# Changes to a nanobody against a translation elongation factor-like protein

The target is a translation elongation factor-like protein from the Terrabacteria group.

Target sequence: MEVEIGKVTHYYNHINVAVLKLNENLKLGDRIHILGHTTDFTQRVASLEVEHHTVVWVKPGDDVALKVIEPVREHDIVYRVVEETPEPHLA

Starting nanobody, numbered sequentially: EVQLVESGGGLVQPGRSLTLSCAASGFTLSNNIMGWYRQAPGKQRELVAAIHNGRTGYADSVKGRFTISRDNAKNSIYLQMNSLRPEDTALYYCAAVDQQKNEFYWGQGTQVTVSS

All structures and binding outcomes here are computed, not measured, and reflect how a model scores the interface.

## V97I/N102R

In the binder's CDR3, V97 rests on target A46 and N102 on target K67. What happens when both grow?

Prediction: The mutant is inferior by the score, so the starting nanobody remains the working design. It cannot be placed reliably on the target. Arginine may be repelled by K67, but neither change is tested alone here.

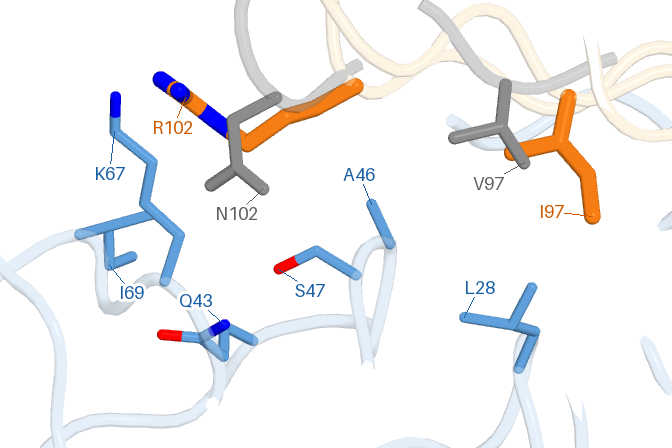
V97I/N102R near target L28, A46, K67 and I69, with old side chains gray, new ones orange and target residues blue. Throughout, dashed lines are the polar contacts of just the one model drawn; the text counts only contacts that most of the models share.

## Y58F

Binder Y58, in CDR2, grazes target W57. Does removing its hydroxyl matter?

Prediction: The score is about the same, and Y58 stays. Phenylalanine makes the same faint contact, suggesting that the hydroxyl contributes little.

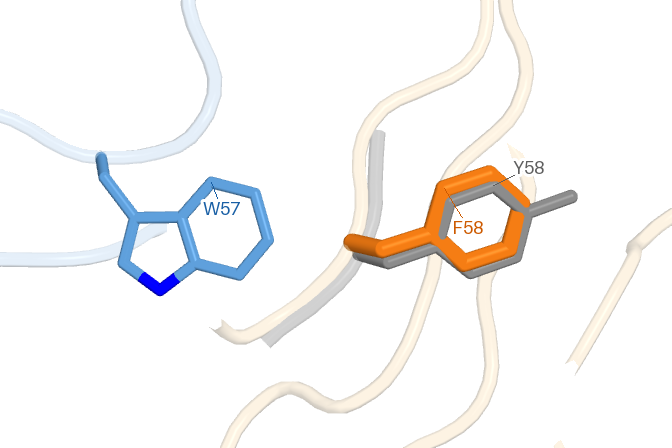
Y58F beside target W57.

## N102V

Binder N102 lies against target K67. How does a branched, nonpolar side chain fare there?

Prediction: This mutant is predicted to bind more tightly and becomes the working design. V102 contacts target A46, K67 and I69, probably suiting a nonpolar patch that includes the lysine's carbon chain. Binder Q99 gains contact with target S47 and binder Q100 hydrogen-bonds to K67, while binder R45 loses its backbone hydrogen bond to target K27.

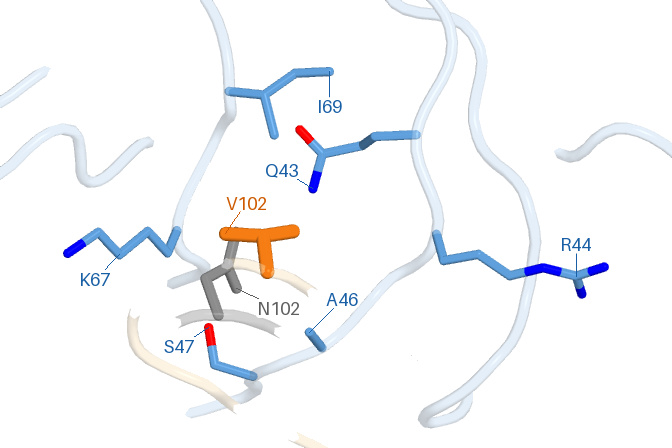
N102V among target A46, S47, K67 and I69.

## Q99R

Binder Q99, in CDR3, now sits against target S47. What does a longer, positive residue do?

Prediction: Modelled binding hardly moves, and Q99 is retained. Arginine simply takes over the contact with S47.

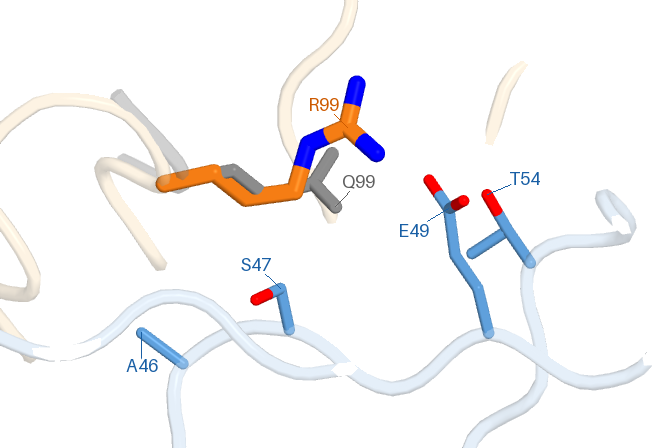
Q99R near target A46, S47, E49 and T54.

## F104V

The ring of binder F104, in CDR3, covers target L28, G29 and R44. What if valine replaces it?

Prediction: F104V is superior by the score and is carried forward. Valine packs only against R44. Binder R45 regains its bond to target K27, but binder Q44 and Q100 lose hydrogen bonds to target E83 and K67, and binder H52 loosens from target T54. The contacts do not explain the gain, though the ring may have been crowded.

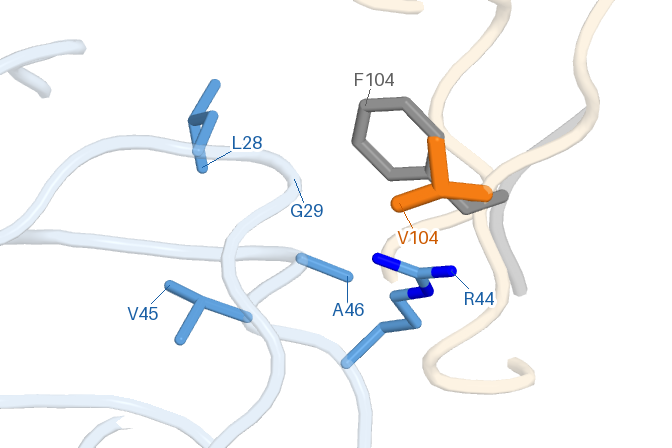
F104V beside target L28, G29 and R44.

## H52L

Binder H52, in CDR2, now only brushes target T54. Does leucine behave differently?

Prediction: The two are comparable by the score, so H52 remains. Leucine reaches T54 no better.

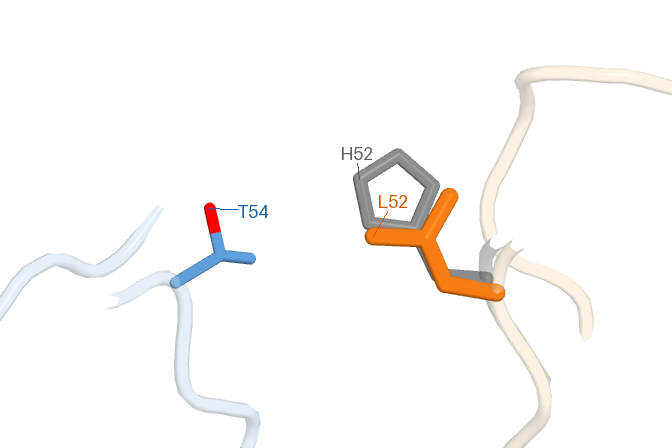
H52L beside target T54.

## Q99R with V104 present

Binder Q99 now skims target A46, S47 and K67. How does arginine fare in this setting?

Prediction: Expected binding is essentially unchanged, and the change is dropped. R99 forms a salt bridge with target E49, whose benefit may be offset by the cost of stripping water from both charges.

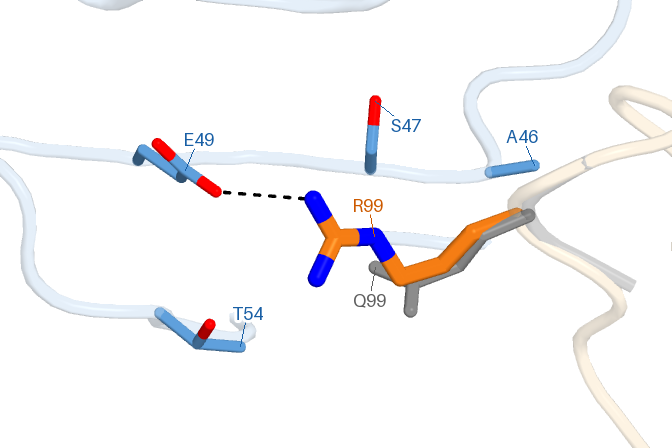
Q99R with target A46, S47, E49 and T54.

## Q99R/V102N

Binder Q99 lightly touches target A46, S47 and K67, while binder V102 nestles against target A46, K67 and I69. What follows from pairing arginine at 99 with the original asparagine at 102?

Prediction: The mutant is predicted to bind far more weakly and is discarded. No dependable bound structure emerges. Since Q99R alone is neutral on this design, losing valine's nonpolar contacts is the likely cause. The starting nanobody does dock with N102, so the cost may depend on neighbours such as binder position 104.

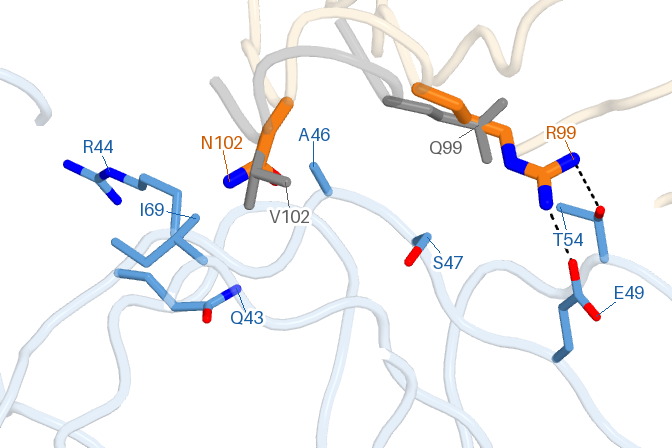
Q99R/V102N near target A46, S47, E49 and I69.

## A59L

Binder A59, in CDR2, just reaches target W57. What does a larger hydrophobic group do?

Prediction: It leaves the score roughly level, and A59 stays. Leucine's contact with W57 is equally marginal.

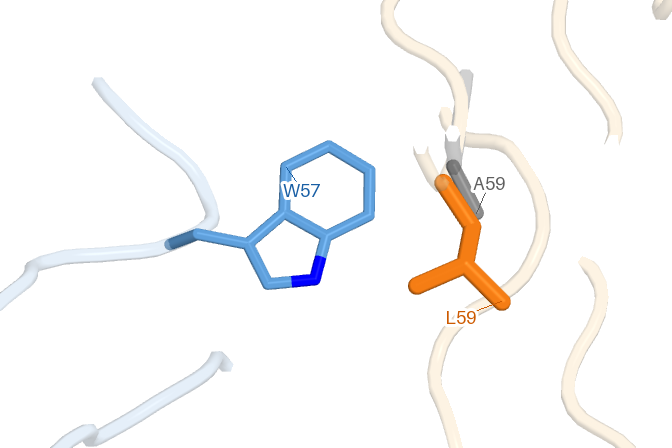
A59L beside target W57.

## L29V/V97I

Binder L29, in CDR1, has no lasting target contact, and binder V97 rests on target A46. What if the first shrinks and the second grows?

Prediction: Tighter binding is predicted, and both changes enter the working design. V29 still lacks a steady contact, whereas I97 touches target L28 as well as A46. Its extra carbon plausibly fills nonpolar space between them, but neither change is isolated, so the credit belongs to the pair.

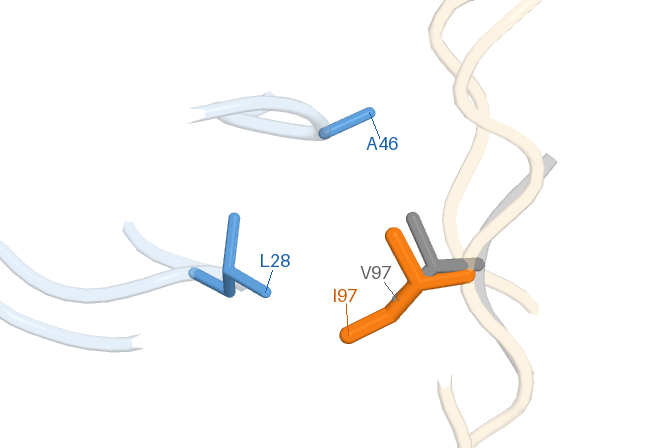
V97I beside target L28 and A46.

## D98R

Binder D98, in CDR3, makes glancing contact with target A46. What does reversing its charge do?

Prediction: By the score, this mutant is inferior, and D98 is kept. R98 also only grazes A46, so the contacts offer no explanation. Its bulk or positive charge might disturb the loop.

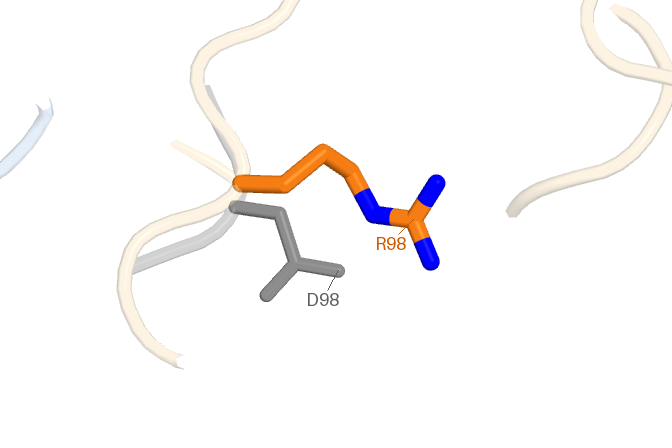
D98R, with no target residue near enough to draw.

## D98A

What if binder D98, at the fringe of target A46, is trimmed to alanine?

Prediction: Computed binding is about equal, and the working design stands. Alanine keeps the faint A46 contact, and the negative charge appears dispensable.

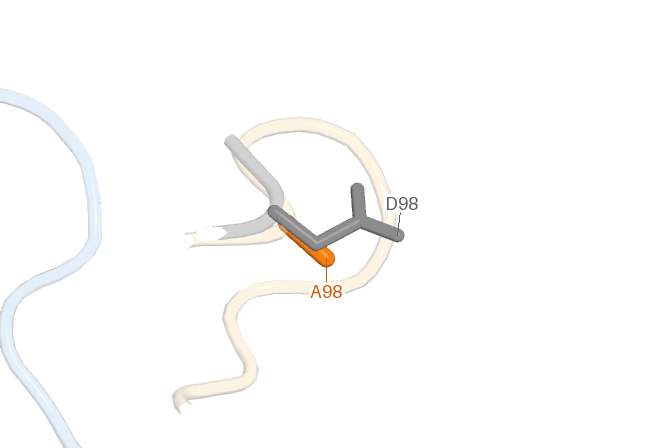
D98A, with no target residue in drawing range.

## G57E

Binder G57, in CDR2, scarcely meets target W57. What comes of adding an acidic side chain?

Prediction: The mutant is superior by the score and becomes the working design. E57 lies against target V56. No salt bridge appears, so the gain may come from glutamate's methylene groups covering the valine, or from a less flexible backbone.

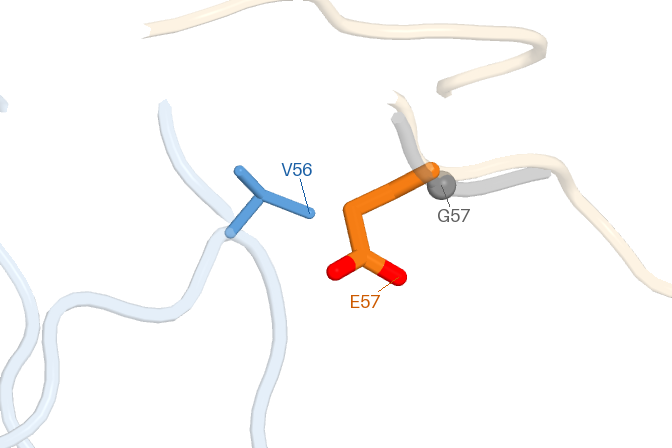
G57E beside target V56.

## Y58R

Binder Y58 still brushes target W57. How does arginine compare with the ring?

Prediction: Neither is clearly superior by the score, and Y58 remains. R58 contacts W57 just as lightly, although binder A59 now settles against that tryptophan.

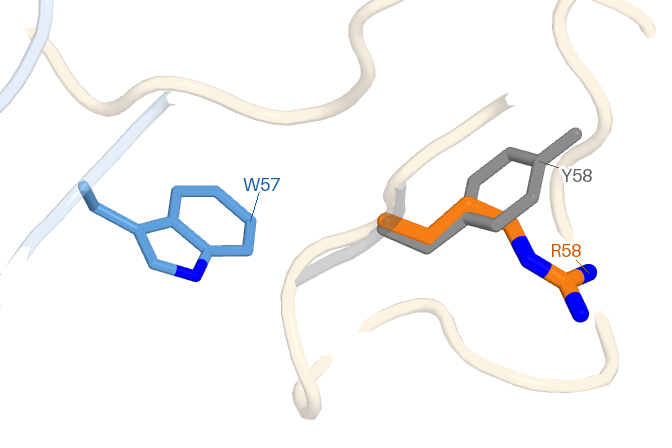
Y58R beside target W57.

## Q99R with V29, E57 and I97 present

Binder Q99 again rests on target S47. Does arginine make a difference on this background?

Prediction: The score shows no real shift, so Q99 stays. R99 keeps the S47 contact. Binder Q39 gains a hydrogen bond to the backbone of target E84, and binder R45 and Y93 meet target P86, without evident benefit.

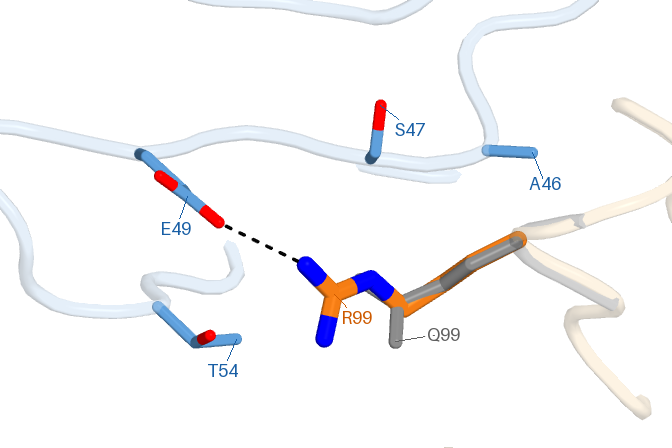
Q99R alongside target A46, S47, E49 and T54.

## E103L

Binder E103, in CDR3, has only a slight contact with target A46. What if it becomes hydrophobic?

Prediction: Modelled binding holds steady, and E103 is kept. Leucine likewise only skims A46, so it probably buries little new surface.

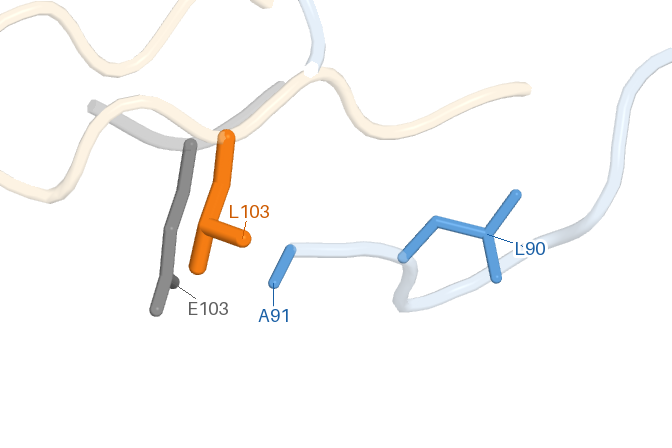
E103L near target L90 and A91.

## The design with L29V/G57E/V97I/N102V/F104V

The best design carries these five changes. It is far superior to the start by the score, and its interface is predicted with confidence.

Final sequence: EVQLVESGGGLVQPGRSLTLSCAASGFTVSNNIMGWYRQAPGKQRELVAAIHNGRTEYADSVKGRFTISRDNAKNSIYLQMNSLRPEDTALYYCAAIDQQKVEVYWGQGTQVTVSS

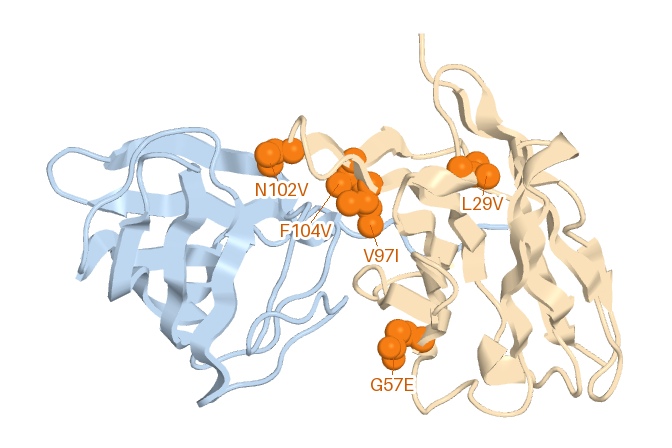
The final complex, with the target pale blue, the binder pale orange and the changed side chains as orange spheres.

## What this target wants from a binder

The predictions favor compact, branched, nonpolar side chains in CDR3. The clearest cases are binder V102, on target A46, K67 and I69, and binder V104, which outscores phenylalanine and ends up against target G29 and R44. Binder I97 spans target L28 and A46, though its benefit is seen only together with L29V. In CDR2, glutamate is favored over glycine at 57, where it joins binder L47 and A50 around target V56.

Several unchanged residues support the modelled interface. Binder I33 contacts target L28, binder Y37 and Q44 hydrogen-bond to the backbones of target L28 and E83, and the backbone of binder R45 bonds to target K27.

The predictions argue against arginine at binder position 98 and asparagine at 102. Arginine at 102 is also suspect, though tried only in a pair. The replacements tried singly at binder positions 52, 58, 59, 99 and 103 bring no predicted gain, even when one adds a salt bridge.